# Designing a nanobody against a DUF503 protein

The target is a bacterial DUF503 domain-containing protein.

Target sequence: MHVGTCEIRLRLHQIDSLKAKRGICKSLVAQLRNRFNVSVSEVEHLDSKEYLGLGIGSVSSSKAVIDQSFMRILEVLSDDRRFEVEDYAQTYL

Starting nanobody, numbered sequentially along the chain: QVQLQESGGGSVQPGGSLTLSCAASGYTEDILITGWFRQAPGKENEGVAAIISSGIPITYADSVKGRFTISRDNAKDTVYLRMNSLKPEDTAIYYCASRPPGSRLGGEYPYWGQGTQVTVSS

Co-folded model of the target and the binder:
């Protein structure tokens, strides 16, 4: 059994309120949970209009399946015009 | 341990192009992110672009967006920085650096190359 985690820092474009950011975050988290077999939450930068910090976890019998899921999530995030991926970290437990 | 070697620096006129290479050797399984950094005379070190070992680029510095492209050749353990529309402000020593899996976000890069000079002048 493999358990992998990743953390992603997103830089938001021109967000004028925390309410607007929370709307983006809620929509994004729902999208990721719907498309991928992962646990996902905002875990850092909760009070920032400039940044959104995601934490993501996945479990599988295959490390390659977890890696593929994380890379596909990064592709989705990289194609989104509301923000940019600024940093990435990944660990297996 | 990871060894990094930059190449491809040189002198060009404004509007010109260069491609930098960062060849990795040693224990390359210890590479999750490879980044390009630059230091101009009298200025602080600045992150330019980075790429995940899968080949997915992460955000470029605002000053180089639309002009610079980072890419990775998986077969050669080599990362490239294609620099187009070069400006005098891009004059700097360019370094590649890499960061391993298991690091935290915003962690320091433990592995660095020696640097390669890029000069943009008329």
């Amino acid at each position: 059994m493999h358990v992998g985690t990743c953390e992603i820092r997103l830089r938001l474009h021109q967000i004028d309120s925390l309410k607007a950011k929370r709307g983006i975050c809620k929509s994004l988290v729902a999208q990721l949970r719907n498309r991928f077999n992962v646990s996902v939450s905002e875990v850092e930068h909760l009070d920032s209009k400039e940044y959104l910090g995601l934490g993501i976890g996945s479990v599988s019998s295959s490390k390659a399946v977890i890696d593929q899921s994380f890379m596909r999530i990064l592709e989705v995030l990289s194609d989104d015009r509301r923000f940019e991926v600024e940093d990435y970290a990944q660990t297996y437990l | 341990q990871v060894q990094l070697q930059e190449s491809g620096g040189g002198s060009v006129q404004p509007g010109g192009s260069l491609t930098l290479s960062c060849a990795a050797s040693g224990y390359t399984e210890d590479i999750l992110i490879t980044g390009w950094f630059r230091q101009a005379p009298g200025k602080e070190n600045e992150g330019v672009a980075a790429i995940i070992s899968s080949g997915i680029p992460i955000t470029y510095a605002d000053s180089v967006k639309g002009r610079f492209t980072i890419s990775r050749d998986n077969a050669k353990d080599t990362v490239y920085l294609r620099m187009n529309s070069l400006k005098p402000e891009d004059t700097a020593i360019y370094y590649c650096a890499s960061r391993p899996p298991g690091s935290r976000l915003g962690g320091e890069y433990p592995y660095w190359g020696q640097g390669t000079q890029v000069t943009v002048s008329s």

All structures and effects described here come from computation, and none has been measured by experiment.

## CDR1 and the neighbouring loops

Does L to V at position 32 weaken or strengthen the binder's predicted association with the target? It weakens it. In CDR1, L32 rests against target Y88, A89 and Q90. The shorter valine misses A89, and its neighbour I33 loses Y88. New CDR3 contacts with target I8, R9 and T91 apparently do not compensate, so the starting design remains the incumbent.

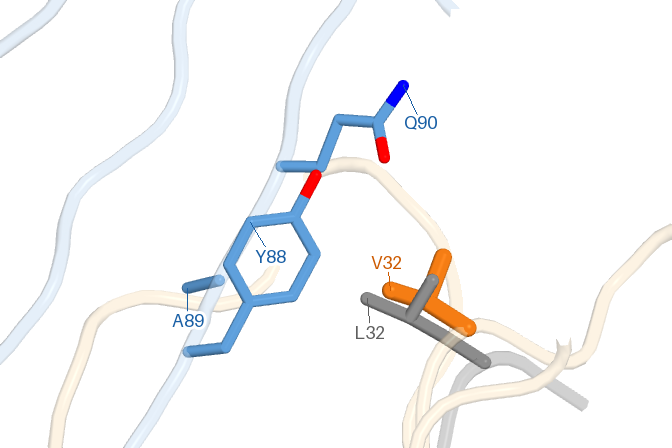
L to V at position 32 beside target Y88, A89 and Q90, with the old side chain gray, the new one orange and the target's residues blue. Here and below, any dashes link polar atoms that lie close in one sampled model; only those that persist from model to model count as bonds in the text.

How would you characterise I to L at position 52, P to I at 101 and G to L at 106 together? They are very unfavourable: predicted binding suffers badly. In CDR2, L52 keeps target M71 and Y88 but loses L74. In CDR3, I101 trades a faint touch on target Q90 for packing against Y92. L106 lies across target residues 7–9 and 87–89, but glycine's backbone hydrogen bond to D87 is gone, as is the contact of binder I33 with Y88. Added hydrophobic contact does not rescue this combination.

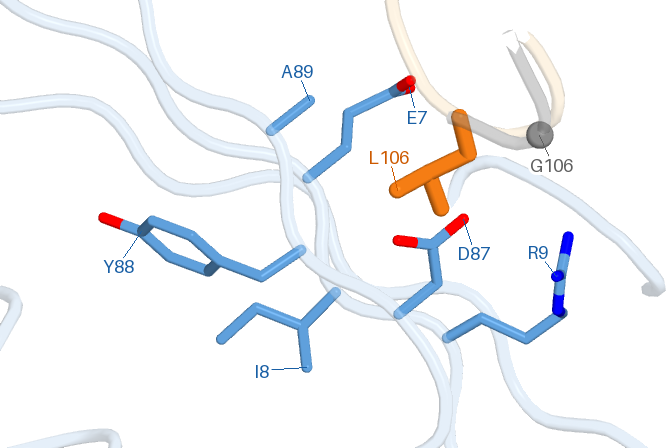
G to L at position 106, with target E7, I8, R9, D87, Y88 and A89.

What verdict would you give I to V at position 56, R to K at 99 and L to Q at 105? Unfavourable; predicted binding drops steeply, and the binder cannot be placed reliably. In the incumbent, I56 touches target L74, L105 covers E7 and residues 87–89, and R99 forms a salt bridge with D87 and a hydrogen bond to the Y88 backbone. Lysine keeps the charge but lacks arginine's broad hydrogen-bonding head, although any of the mutations could be responsible.

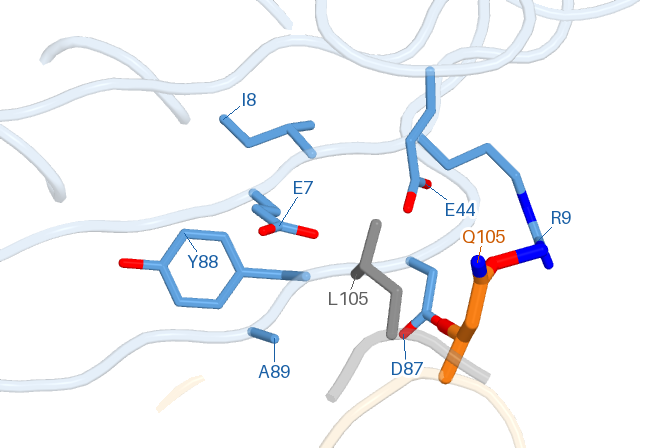
L to Q at position 105, with target residues 7–9, E44 and 87–89.

## CDR3 and the target's strands

Does L to R at position 105 weaken or strengthen the modelled association? It weakens it. Arginine keeps leucine's contacts, reaches target I8 and R9, and forms salt bridges with E7 and E44. It also brings its positive charge close to R9. That repulsion, or the cost of partly burying a charge, may outweigh the gains.

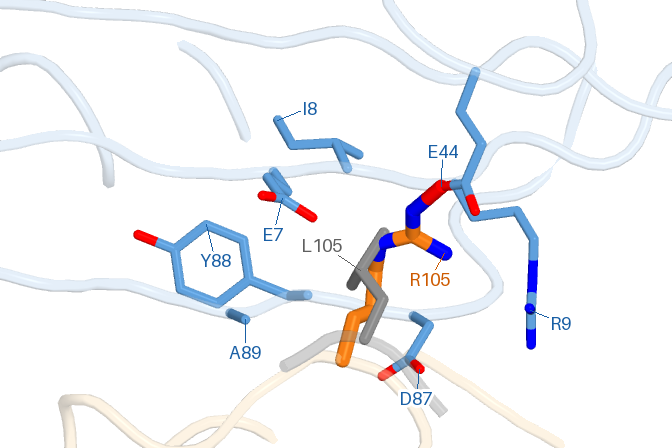
L to R at position 105, with target residues 7–9, E44 and 87–89.

What is the effect of S to V at position 103, L to I at 105 and G to S at 107? It is favourable: predicted binding improves, and this variant becomes the incumbent. I105 retains leucine's contacts, extends to target I8 and R9, and hydrogen-bonds to E7 through its backbone. V103 only grazes target A89 and T91, while position 107 makes no lasting contact before or after. A better fit of the branched isoleucine is plausible, but the credit belongs to the set.

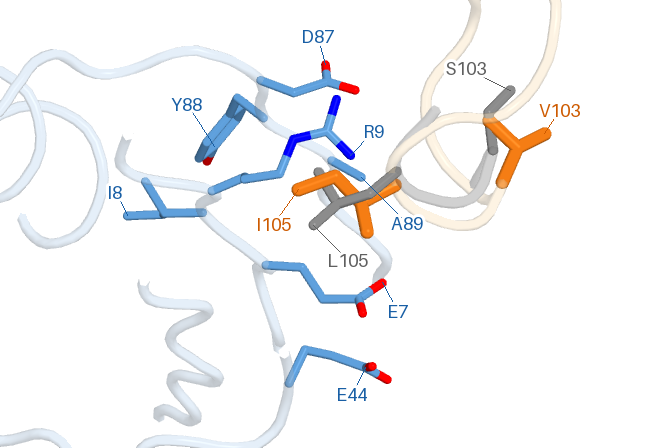
L to I at position 105 and S to V at 103, with target residues 7–9, E44 and 87–89.

What is your verdict on I to P at position 58, R to E at 99 and G to N at 102? Unfavourable; predicted binding falls sharply, with no dependable arrangement of the complex. I58 had packed against target V85 and D87, and G102 had paired backbone to backbone with Q90. Proline could distort CDR2, and glutamate would put a negative charge where R99 met the negative D87. Their separate costs are unknown.

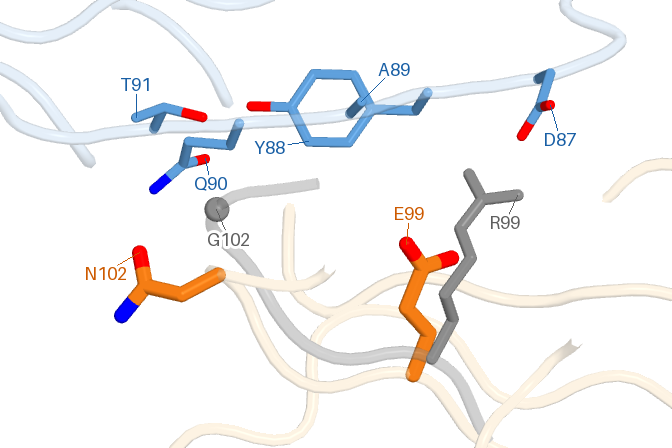
R to E at position 99 and G to N at 102, laid onto the earlier design's pose, with target residues 87–91.

Do I to L at position 52, P to I at 101 and R to G at 104 weaken or strengthen the predicted association? They weaken it greatly. This time L52 keeps all of isoleucine's partners, and I101 again reaches target Y92. Glycine, however, gives up the salt bridges that R104 makes in the incumbent with target E7 and E44, and binder I105 loses A89. The lost charge pairing may matter, but the other mutations also appeared together in an earlier poor variant.

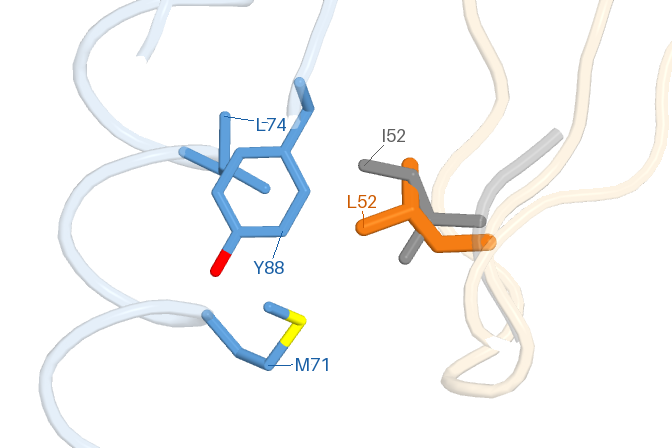
I to L at position 52, with target M71, L74 and Y88.

How would you describe R to M at position 104, I to A at 105 and G to N at 106? Unfavourable: modelled binding suffers. M104 takes over the packing and the backbone bond to target E7 that I105 supplied, while A105 and N106 make no steady contact. The loop seems to shift to keep a hydrophobic residue on this patch, but the salt bridges of R104 and the bond from G106 to target D87 are lost.

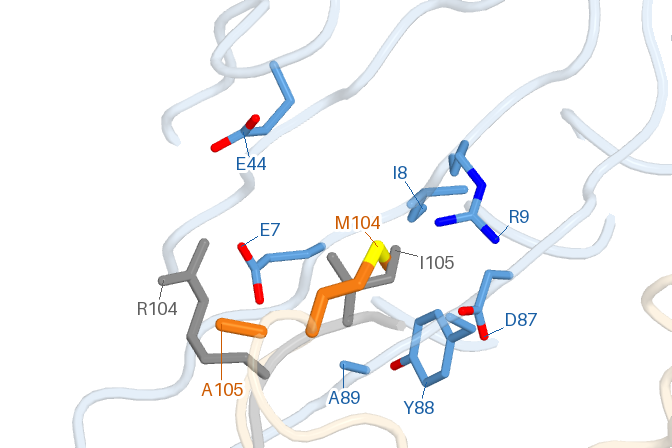
R to M at position 104 and I to A at 105, with target residues 7–9, E44 and 87–89.

What verdict does G to S at position 106 earn alone? Unfavourable; predicted binding goes far down. The backbone hydrogen bond to target D87 disappears, and serine finds no stable partner, though binder R104 gains packing against E7. Glycine can adopt backbone angles that strain other residues, and the loop may need those angles to reach D87.

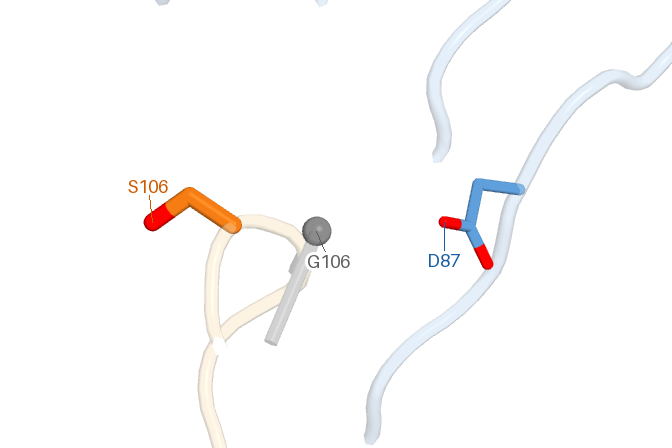
G to S at position 106, with target D87.

## CDR2 and CDR3 around V85 and D87

Does I to L at position 58 weaken or strengthen the computed association? It strengthens it, and this variant becomes the incumbent. Leucine keeps target V85 and lets go of D87, while neighbouring binder T59 gains packing against V85. Moving the side chain's branch away from the backbone may let CDR2 settle more closely along the target strand.

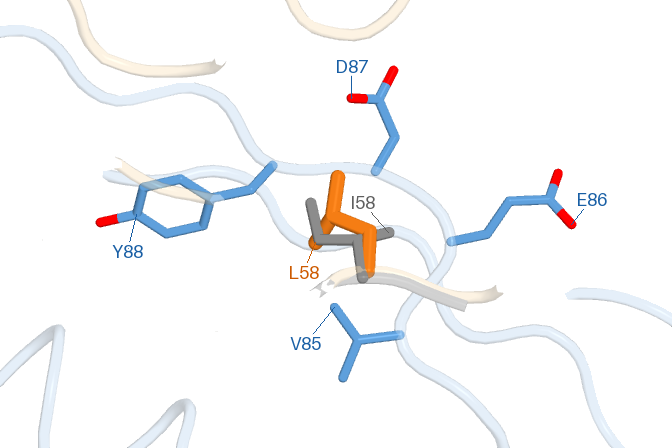
I to L at position 58, with target V85, E86, D87 and Y88.

How would you characterise G to A at position 106? Strongly unfavourable: predicted binding suffers heavily. With only a methyl group added, the backbone bond to target D87 is lost. So are the bond from binder I105 to E7 and the packing of binder T59 on V85. Since alanine and serine each do harm alone, the likely problem is having any side chain here.

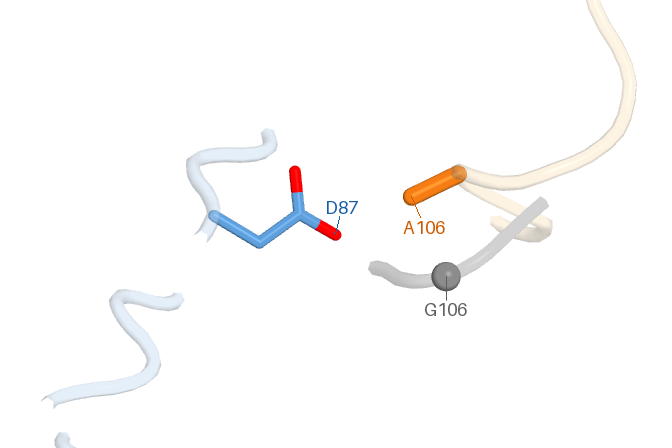
G to A at position 106, with target D87.

What verdict would you give L to I at position 58, V to G at 103 and I to L at 105? Unfavourable; expected binding drops a long way. Restoring I58 recovers target D87, but binder T59 loses its hydrogen bond to E84 and its packing on V85. L105 lacks isoleucine's backbone bond to target E7 and its contact with A89, while binder R104 gains packing on E7. G103 grazes the same residues as valine but may loosen the loop. The result agrees with the earlier gains at 58 and 105 without separating them.

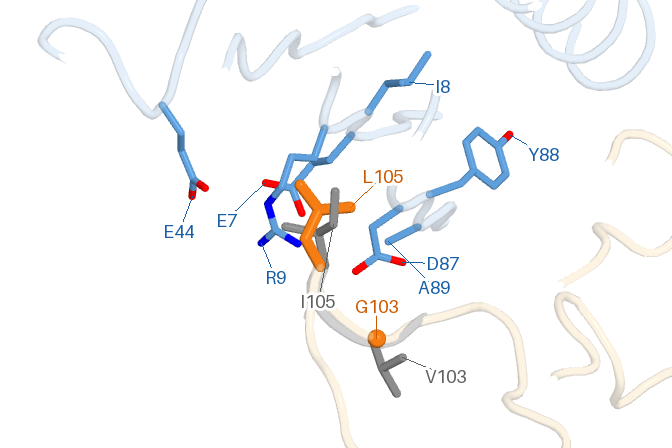
I to L at position 105 and V to G at 103, with target residues 7–9, E44 and 87–89.

Do S to K at position 54, R to L at 99 and R to V at 104 weaken or strengthen the predicted association? They weaken it severely, leaving no credible binding geometry. A long, charged lysine replaces the small serine against target M71, and hydrophobic residues replace the arginines that paired with target D87, E7 and E44. Every variant that changes R99 has lost a reliable placement, though always alongside other mutations.

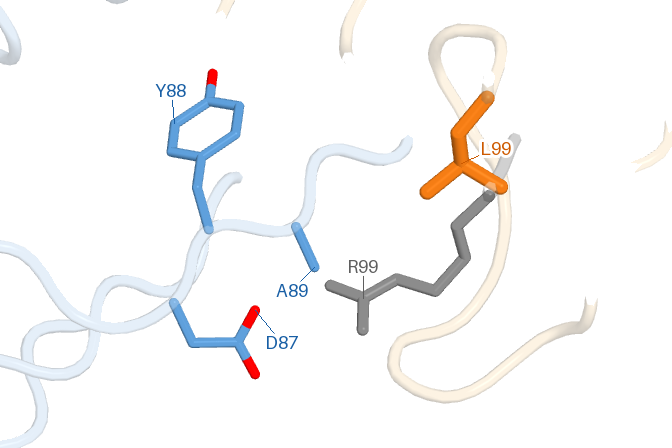
R to L at position 99, with target D87, Y88 and A89.

## CDR1 and CDR2 along the strand from E84 to Q90

What is the effect of L to V at position 32, T to V at 59 and G to R at 102? It is very unfavourable: predicted binding falls markedly. V32 no longer holds any steady contact. V59 keeps its backbone pairing with target V85 and still touches E84, but loses the hydrogen bond to E84 and the packing on V85 and E86. R102 preserves the backbone bond to target Q90, while binder G106 loses its bond to D87. The damage may therefore be spread across the loops.

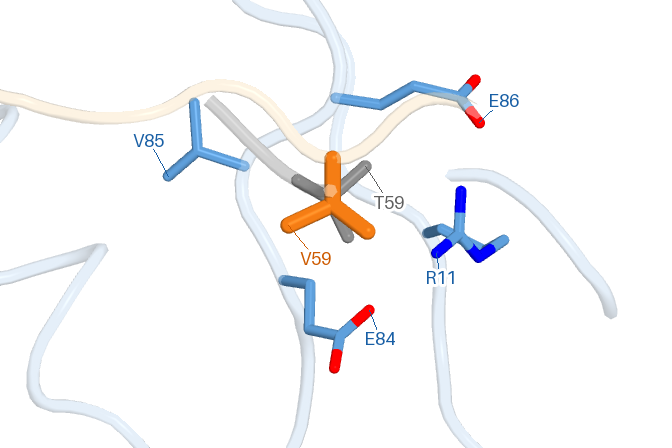
T to V at position 59, with target R11, E84, V85 and E86.

What is your verdict on T to N at position 59? Unfavourable; modelled binding goes down. Asparagine keeps the backbone pairing with target V85 and the contact with E86, but loses the hydrogen bond to E84 and the packing on E84 and V85. Polarity alone seems insufficient, whereas threonine offers a hydroxyl and a methyl on a compact side chain well suited to strands.

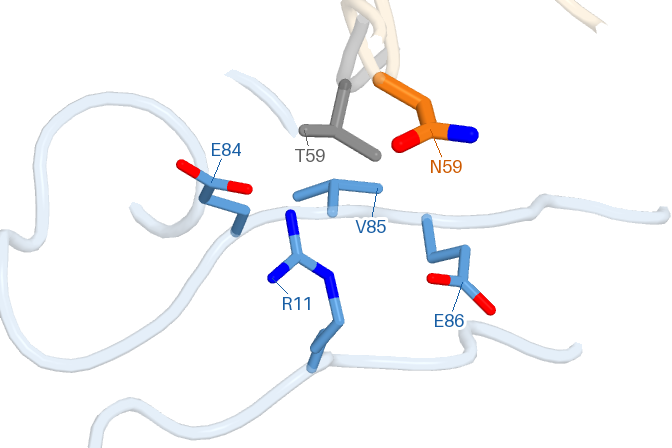
T to N at position 59, with target R11, E84, V85 and E86.

Does L to F at position 32 weaken or strengthen the predicted association? It weakens it considerably. Phenylalanine touches target Y88 and Q90 but misses A89, and binder I33 again loses Y88, although binder L58 picks up D87. A smaller and a larger residue lose the same contacts, which suggests that leucine's shape matters more than bulk.

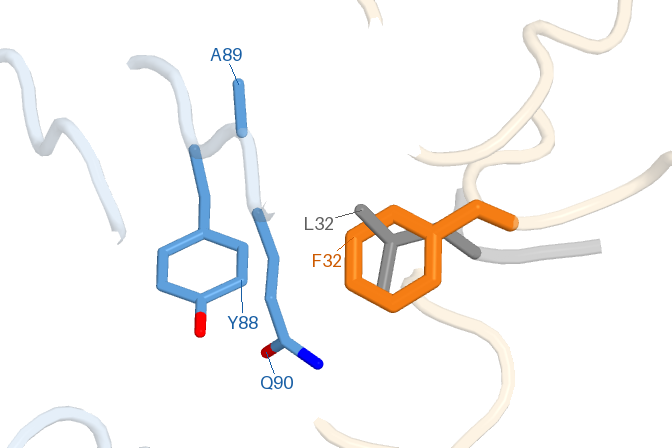
L to F at position 32, with target Y88, A89 and Q90.

## What this target wants

The best design carries I to L at position 58, S to V at 103, L to I at 105 and G to S at 107. Its predicted binding is far better than the starting design's, and its interface is modelled with confidence.

Final sequence: QVQLQESGGGSVQPGGSLTLSCAASGYTEDILITGWFRQAPGKENEGVAAIISSGIPLTYADSVKGRFTISRDNAKDTVYLRMNSLKPEDTAIYYCASRPPGVRIGSEYPYWGQGTQVTVSS

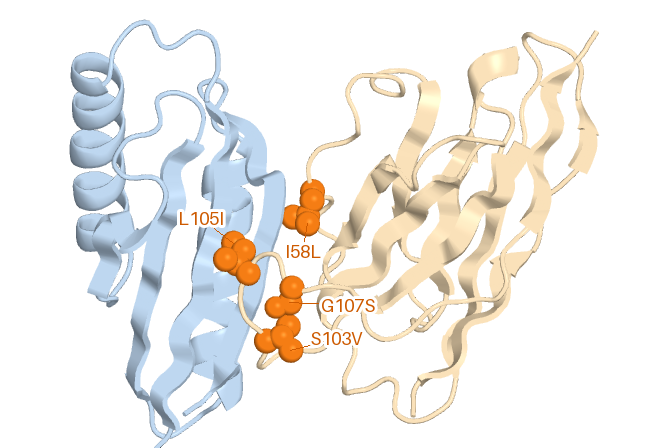
The whole final complex, with the target pale blue, the binder pale orange and side chains that differ from the start as orange spheres.

The predictions favour a binder that follows the target strand from E84 to Q90, with hydrogen bonds from binder T59 to V85, G106 to D87, R99 to Y88 and G102 to Q90. Along this strand they prefer leucine at 32 and 58, threonine at 59 and, most clearly, glycine at 106. Isoleucine appears to suit position 105, between target residues 7–9 and 87–89.

The best design also keeps hydrophobic I52 and I56 and small S54 against the helix bearing target M71 and L74, with binder I33 on Y88. Binder R99 pairs with target D87, and R104 with E7 and E44; these residues look worth keeping, though none was changed alone. Framework D62 and K65, never varied, pair with target R11 and E84.

The predictions argue against a side chain at 106, arginine at 105 beside target R9, a smaller or aromatic residue at 32, and losing the hydroxyl at 59.